# A Nanobody Against a Bacterial AraC-Family Regulator: Anatomy of an Interface

The target is an AraC family transcriptional regulator from Bacteria, possibly a single domain of it. The binder is a nanobody, an antibody fragment that makes contact through three loops, CDR1, CDR2 and CDR3.

Target sequence: MILPTKHVRPDRALIGVGAEVIDILKRPMTISGLWDEMRGRRSLHAPNAPIDYQWFILSLDLLFTIGAVDFDRGLVRRAQS

Starting nanobody: QVQLQESGGGLVQAGGSLRLSCAASGTSISTRYVGWYRQAPGKERELVASISVFGLTNYADSVKGRFTISRDNAKNTVYLQMNSLKPEDTAVYYCAVPKGRGTLGNLENLYWGQGTQVTVSS

Predicted complex (target, then binder):
């Protein structure tokens, strides 16, 4: 498992970002579309806590690893349960 | 049925460059972590570079700034560009992918290639 090396508690930060990703994914989205939506939401609701692209990508990798999202033909989607 | 085939190894003088390729079949590399490992004689196999499903790269400290991992999804192939090679880089290089959605942390759950020899002469 690849772990972040920054001085933030990575498990708490990644869980929070992951929850936001799942909330955004009402339908399949490109990685760039999902990133733009995430940044837009953070700009409105947490303007002093912007999201780092590296943390965003780590959250996607985590969600995929645990089976919460799928990635197919350039689109991220919620996994079927 | 998943198969990985490394190529691009060889003999090179110190300071030289090589590009290793890992061609995959039976799976898509776009949905898997991919790692390059190396094993020198008498040593344990060590992770050299990795690329995650969504494109995050990581490198061993000993190769940072000299090696670059990349992926070409259209060719279903992962590359390791090795620049400024040193004799200490001499090893058999392997690519590996997890058997499922996992990461590279559990060596027992990886598919491995056959390996390609890299020899760096002084």
């Amino acid at each position: 498992m690849i772990l972040p090396t920054k001085h933030v508690r990575p498990d708490r930060a990644l869980i929070g970002v992951g929850a936001e990703v799942i909330d955004i994914l009402k339908r399949p989205m490109t990685i760039s579309g999902l990133w733009d939506e995430m940044r837009g939401r953070r700009s409105l609701h947490a303007p002093n806590a912007p999201i780092d692209y590296q943390w965003f990508i780590l959250s996607l990798d985590l969600l995929f690893t645990i089976g919460a999202v799928d990635f197919d033909r350039g689109l991220v989607r919620r996994a079927q349960s | 049925q998943v198969q990985l085939q490394e190529s691009g190894g060889g003999l090179v003088q110190a300071g030289g460059s090589l590009r290793l390729s890992c061609a995959a079949s039976g799976t898509s590399i776009s949905t898997r972590y991919v790692g390059w490992y190396r094993q020198a004689p008498g040593k344990e196999r060590e992770l050299v570079a990795s690329i995650s499903v969504f494109g995050l790269t990581n490198y061993a400290d000993s190769v940072k700034g000299r090696f670059t991992i990349s992926r070409d999804n259209a060719k279903n192939t992962v590359y390791l560009q090795m620049n400024s090679l040193k004799p200490e880089d001499t090893a058999v290089y392997y690519c590996a992918v997890p058997k499922g959605r996992g990461t590279l942390g559990n060596l027992e759950n990886l598919y491995w290639g056959q390996g390609t020899q890299v020899t760096v002469s002084s």

Residues are numbered sequentially along each chain. Every structure and every effect on binding described here is calculated; none has been measured.

## The target site

The site is a greasy surface with acidic spots. Helices supply Ile31, Ile57, Leu58, Leu60, Asp61, Phe64 and Thr65; strands supply Val69, Asp70, Phe71 and Val76; Gly67 lies in a loop.

In the starting model, the nanobody's Phe54 (CDR2) packs against the target's Ile31, Ile57, Leu60, Asp61, Phe64 and Phe71. Around it, CDR2 residues Ser52 and Val53 hydrogen-bond to Asp61, the latter through its backbone, and Val53 also touches Phe64. Arg101 in CDR3 forms a salt bridge with Asp70.

## CDR2 and its neighbours

The first step combines Tyr33→Trp + Ser50→Arg + Leu56→Asn. Tyr33, in CDR1, packs against the target's Asp61; Leu56, in CDR2, rests on Gln54 and Leu58; Ser50 has no steady contact. Applied to this binder, the trio is predicted to be detrimental to binding, so the starting design remains the current lead. The model finds no clear placement for the new side chains. Asparagine probably suits greasy Leu58 less well than leucine, but the swaps came together and none can be singled out.

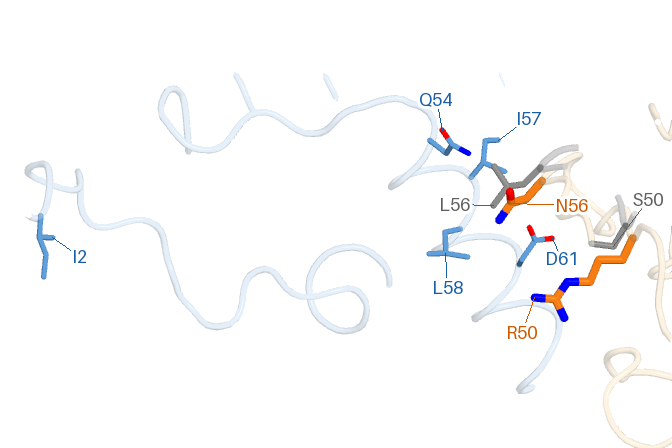
Leu56→Asn and Ser50→Arg, with the old side chains gray, the new ones orange and the target's Ile2, Gln54, Ile57, Leu58 and Asp61 blue. The close-ups each come from a single predicted structure, whose polar contacts are dashed; the discussion ignores those that don't recur across predictions.

The next step is a single swap, Leu56→Ser, at the residue that touches the target's Gln54 and Leu58. In silico, the variant's affinity declines relative to the current lead, which stays. Serine has no clear placement here. In this version of the loop, its small polar side chain may offer Leu58 too little greasy surface.

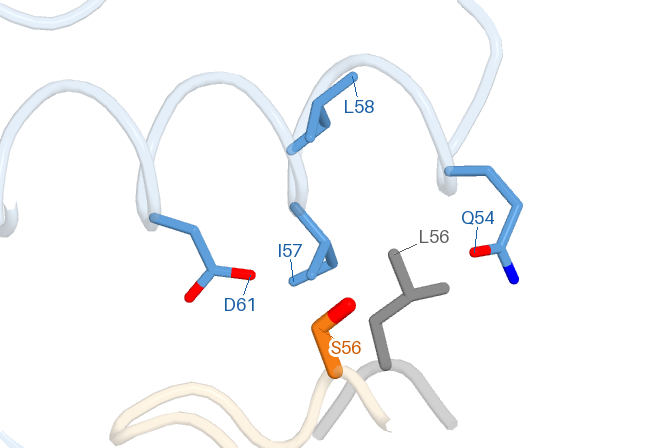
Leu56→Ser near the target's Gln54, Ile57, Leu58 and Asp61.

Now Phe54→Lys + Arg101→Ala + Gly102→Asn. Phe54 fills the greasy patch described above and hydrogen-bonds to Asp61 through its backbone. Arg101 pairs with Asp70, hydrogen-bonds to the backbone of Phe64 and Val69, and packs on Phe64 and Gly67. Gly102 only grazes Thr65. The model says this set weakens the interface, and the lead is unchanged. No reliable contacts emerge for the new residues. A charged lysine is a likely misfit among greasy side chains, and alanine cannot pair with Asp70, though their shares cannot be separated.

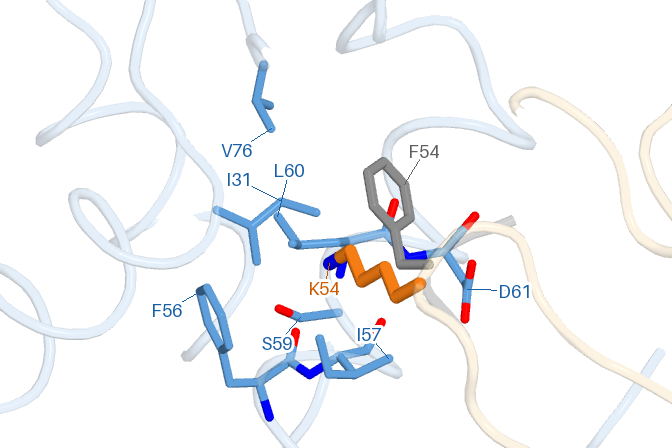
Phe54→Lys, laid onto the earlier design's pose, with the target's Ile31, Phe56, Ile57, Ser59, Leu60, Asp61 and Val76.

## CDR1 and the support of the loops

Tyr33→Phe removes one hydroxyl group from the CDR1 residue that packs on Asp61. Applied to this binder, the swap is predicted to be beneficial for binding, and the Phe33 design becomes the current lead. Phenylalanine keeps the same contact with Asp61. The gain may come from no longer burying a polar hydroxyl that had no hydrogen bond to the target.

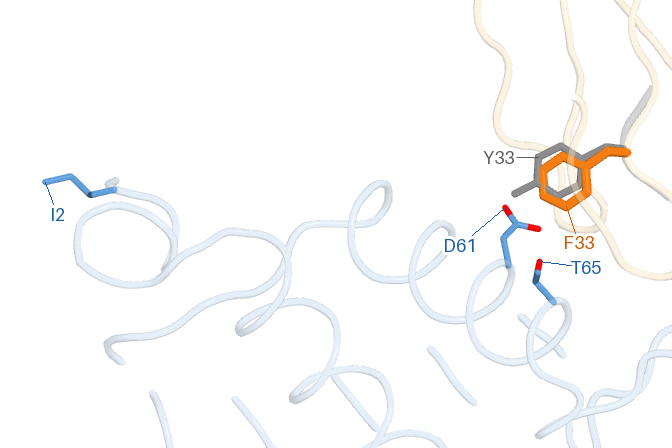
Tyr33→Phe beside the target's Ile2, Asp61 and Thr65.

Leu56→Ser is tried again, this time alongside Phe33; Leu56 still touches Gln54 and Leu58. In silico, affinity declines relative to the lead, so Leu56 stays. Serine again lacks a clear placement, and the contacts offer no further explanation.

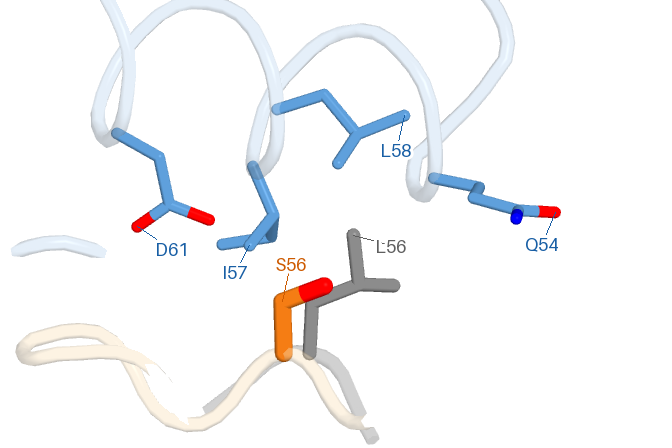
Leu56→Ser in the Phe33 background, with the target's Gln54, Ile57, Leu58 and Asp61.

The following step joins Val34→Ala + Ser52→Gly + Pro98→Ser. Val34 (CDR1) and Pro98 (CDR3) have no steady contact with the target, while Ser52 hydrogen-bonds to Asp61. The model says the trio strengthens the interface, and all three swaps are carried forward. Gly52 merely brushes Asp61, so a hydrogen bond is gone. Elsewhere, Phe33 now packs on Thr65, Val53 on Phe71 and Phe54 on Val69. Smaller side chains may let the loops settle closer to the target, but credit cannot be divided among the three.

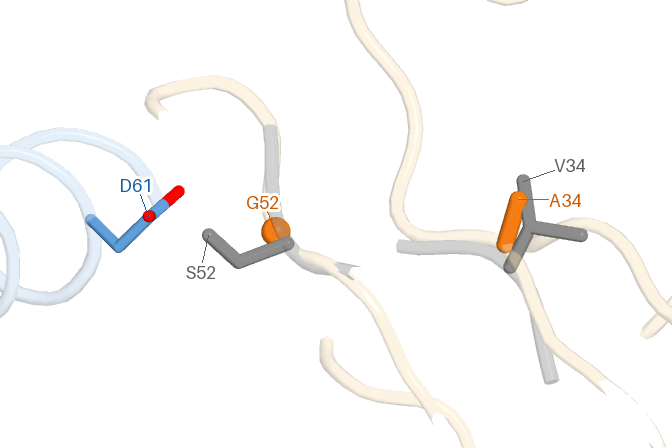
Ser52→Gly and Val34→Ala, with the target's Asp61.

## The aromatic residue at position 54

Phe54→Tyr adds a hydroxyl to the most heavily engaged residue. In the lead, Phe54 packs on Ile31, Ile57, Leu60, Asp61, Phe64, Val69, Phe71 and Val76, and its backbone hydrogen-bonds to Asp61. Applied to this binder, the swap is predicted to be strongly detrimental, and the lead stands. Tyrosine has no dependable placement. Its polar hydroxyl is probably unwelcome in such greasy surroundings.

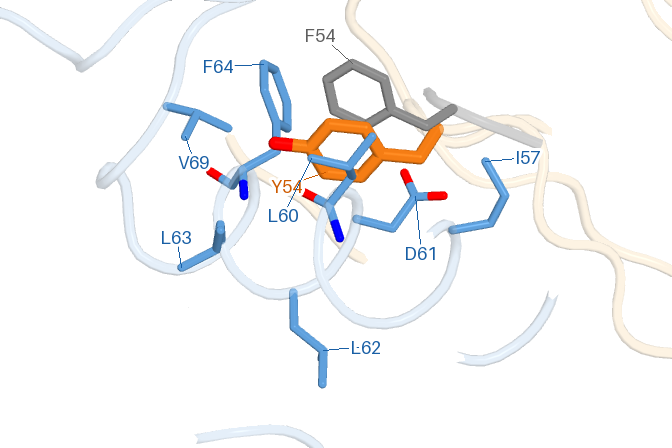
Phe54→Tyr, laid onto the earlier design's pose, with the target's Ile57, Leu60, Asp61, Leu62, Leu63, Phe64 and Val69.

Next comes Phe54→Trp + Gly55→Tyr + Leu56→Pro. Phe54 has the contacts just listed; Gly55 and Leu56 each hydrogen-bond to Asp61 through the backbone, and Leu56 also packs on Leu58 and Asp61. In silico, the variant's affinity falls far below that of the lead, which is kept. None of the three new residues is placed with confidence. Added bulk at 54 and 55 may crowd the loop, but the combination hides which swap matters most.

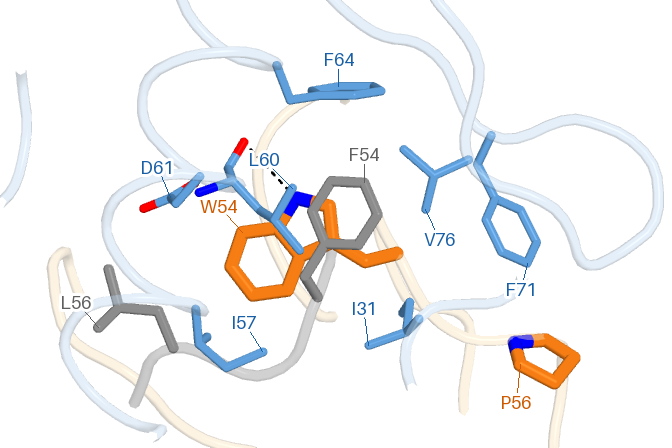
Phe54→Trp and Leu56→Pro, with the target's Ile31, Ile57, Leu60, Asp61, Phe64, Phe71 and Val76.

## The contacts around Asp61

Phe33→Tyr restores the hydroxyl in CDR1, where Phe33 packs on Asp61 and Thr65. The model says the swap greatly weakens the interface, and Phe33 stays. Tyr33 does gain a hydrogen bond to Asp61, yet the backbone hydrogen bonds from Val53 and Phe54 to that same residue disappear, as does Phe54's contact with Val69. The new polar contact may compete with the loop's own hold on Asp61.

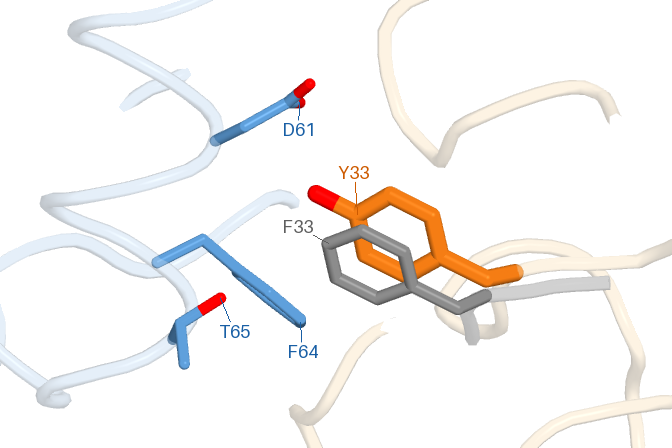
Phe33→Tyr near the target's Asp61, Phe64 and Thr65.

Val53→Ile enlarges a CDR2 residue that packs on Phe64 and Phe71 and hydrogen-bonds to Asp61 through its backbone. Applied to this binder, the swap is predicted to be severely detrimental, leaving the lead as it was. Ile53 keeps every one of those contacts, but Phe33 loses Thr65, and Phe54 loses Val69 and Val76. The slightly larger side chain may push its neighbours out of place.

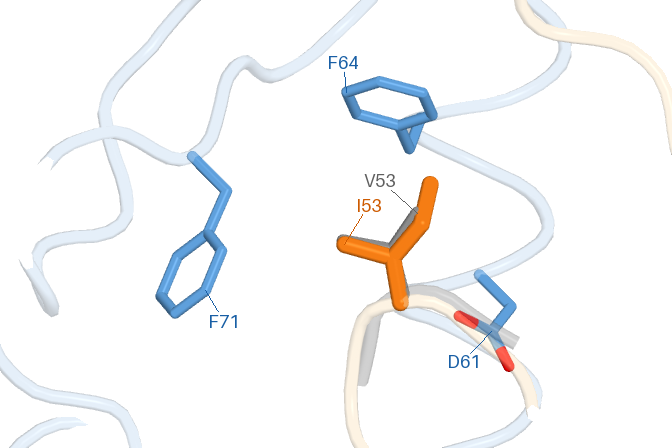
Val53→Ile with the target's Asp61, Phe64 and Phe71.

Leu56→Pro now appears alone, replacing a residue that packs on Leu58 and Asp61 and hydrogen-bonds to Asp61 through its backbone. In silico, affinity is about on par with the lead, and Leu56 is retained. Pro56 adds a contact with Ile57 but loses the backbone hydrogen bond; Phe33 loses Thr65, and Phe54 loses Ile57 and Val69. The greasy contact gained may roughly offset these losses.

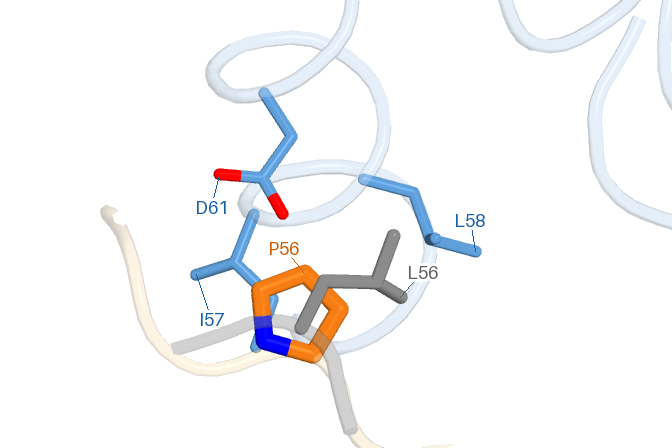
Leu56→Pro with the target's Ile57, Leu58 and Asp61.

At the same position, Leu56→Ser is set into the present lead. The model says the swap strengthens the interface, and Ser56 is carried forward. It keeps the contacts with Leu58 and Asp61 and the backbone hydrogen bond, while adding contact with Ile57 and a side-chain hydrogen bond to Asp61. The earlier leucine touched Gln54 rather than Asp61; with the acidic residue now adjacent, a small polar side chain probably fits better.

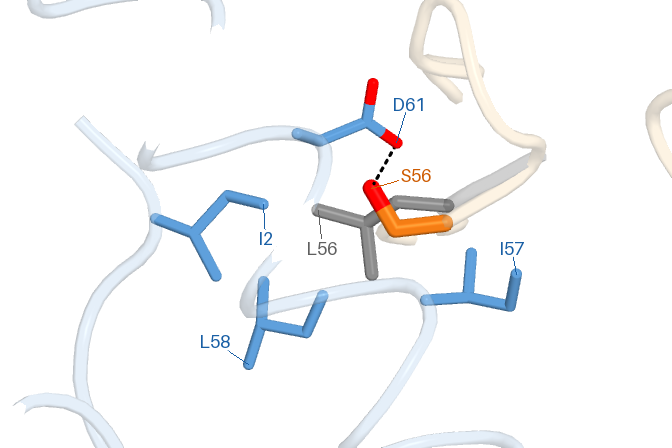
Leu56→Ser in the later background, with the target's Ile2, Ile57, Leu58 and Asp61.

Gly52→Ser reverses one of the earlier swaps at a spot that just brushes Asp61. Applied to this binder, it is predicted to be highly detrimental, so Gly52 stays. Ser52 regains its hydrogen bond to Asp61, and Thr31 of the binder touches Phe64. However, Phe33 loses Thr65, Val53 loses Phe71 and Phe54 loses Val76. Even a small side chain may take up room the loop needs.

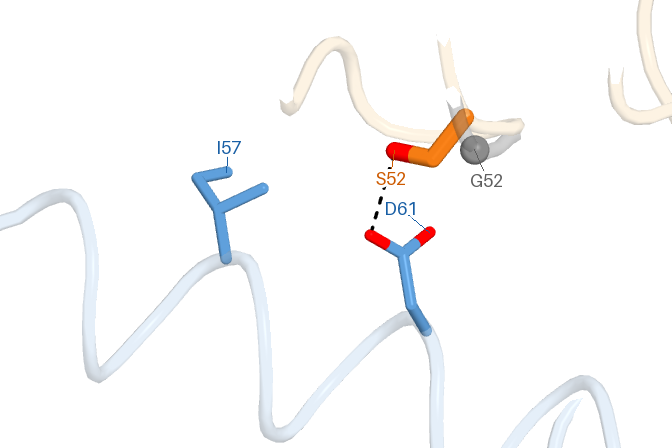
Gly52→Ser with the target's Ile57 and Asp61.

## CDR3 and the edge of CDR1

Phe33→His + Phe54→Ala + Arg101→Tyr touches all three loops. Phe33 packs on Asp61 and Thr65, Phe54 fills the greasy patch, and Arg101 holds Asp70 and the backbone of Phe64 and Val69. In silico, the variant's affinity drops far below the lead's, and the lead is kept. The new side chains have no trustworthy positions. Alanine is too small to replace phenylalanine's contacts, and tyrosine lacks arginine's charge, but the effects remain entangled.

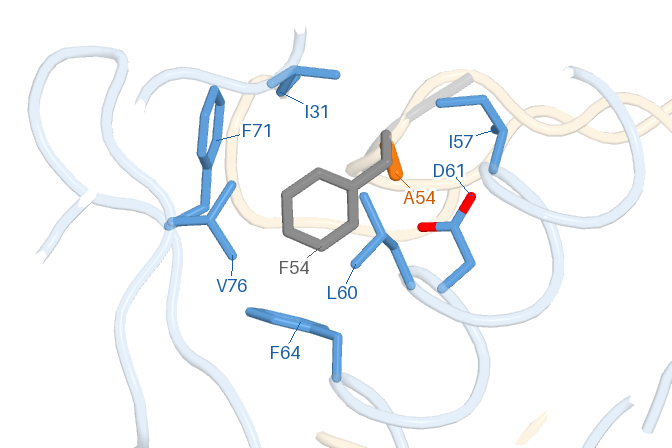
Phe54→Ala, laid onto the earlier design's pose, with the target's Ile31, Ile57, Leu60, Asp61, Phe64, Phe71 and Val76.

Arg101→Gln tests that CDR3 position alone, with the same arginine contacts at stake. The model says the swap weakens the interface severely, and Arg101 remains. Gln101 still packs on Phe64, but the salt bridge, both backbone-directed hydrogen bonds and the Gly67 contact are lost. Glutamine is polar but uncharged, which probably explains much of the drop.

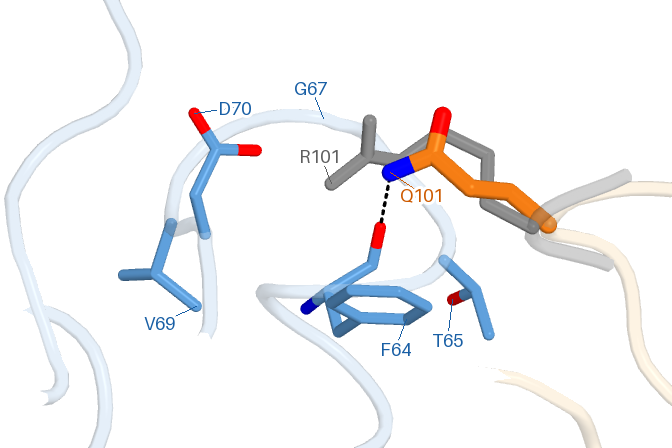
Arg101→Gln with the target's Phe64, Thr65, Gly67, Val69 and Asp70.

Phe33→Tyr is now tried alongside Ser56, where Phe33 packs on Asp61 and Thr65. Applied to this binder, it is predicted to be detrimental, and Phe33 stays. Tyr33 still packs on Asp61 and hydrogen-bonds to Thr65. That bond may not repay the cost of burying the hydroxyl.

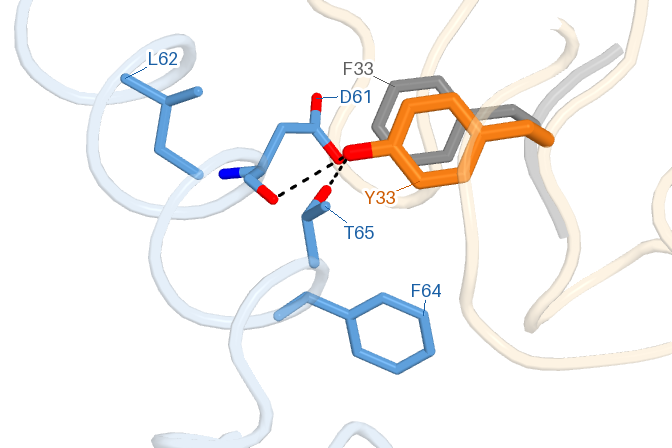
Phe33→Tyr in the Ser56 background, with the target's Asp61, Leu62, Phe64 and Thr65.

Phe33→Arg puts a positive charge at the same place, near Asp61 and Thr65. In silico, affinity declines relative to the lead, which is unchanged. Arg33 hydrogen-bonds to Thr65 but no longer packs on Asp61, while Arg101 picks up a contact with Thr65. Losing the flat, greasy ring probably costs more than the new contacts return.

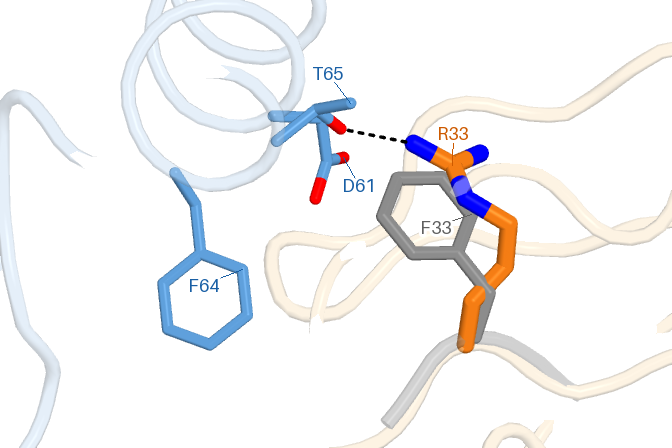
Phe33→Arg with the target's Asp61, Phe64 and Thr65.

## The final design

The overall best is the Ser56 design, which differs from the start by Tyr33→Phe, Val34→Ala, Ser52→Gly, Leu56→Ser and Pro98→Ser. It is predicted to bind far better than the starting nanobody, and its modelled interface is confident.

Final nanobody: QVQLQESGGGLVQAGGSLRLSCAASGTSISTRFAGWYRQAPGKERELVASIGVFGSTNYADSVKGRFTISRDNAKNTVYLQMNSLKPEDTAVYYCAVSKGRGTLGNLENLYWGQGTQVTVSS

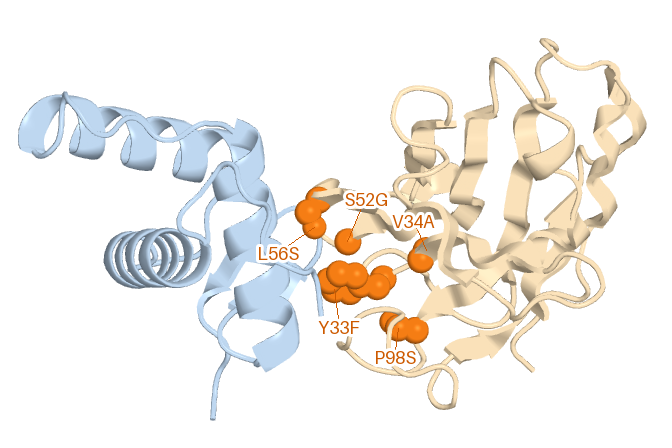
The whole final complex, with the target pale blue, the binder pale orange and the side chains that differ from the start shown as orange spheres.

## What this target wants from a binder

The predictions favor a phenylalanine at position 54, set into the greasy patch between Ile31 and Val76. Even tyrosine is strongly disfavored there; tryptophan, lysine and alanine also fared poorly, but only in combinations.

Position 101 calls for arginine, which reaches Asp70 and the nearby backbone. Glutamine alone is a poor substitute.

Position 33 favors phenylalanine over tyrosine in each direct comparison, and over arginine. A new hydrogen bond there is no guarantee of a gain.

Around Asp61, the predictions favor compact residues: valine rather than isoleucine at 53, and glycine rather than serine at 52 in the later design. Position 56 depends on its surroundings. Serine is disfavored in the early versions but favored after the swaps at 34, 52 and 98, and which of those three makes the difference is unresolved.

The main things to avoid are extra bulk in CDR2, polar groups in the greasy patch, and judging a swap by its own contacts while ignoring what its neighbours lose.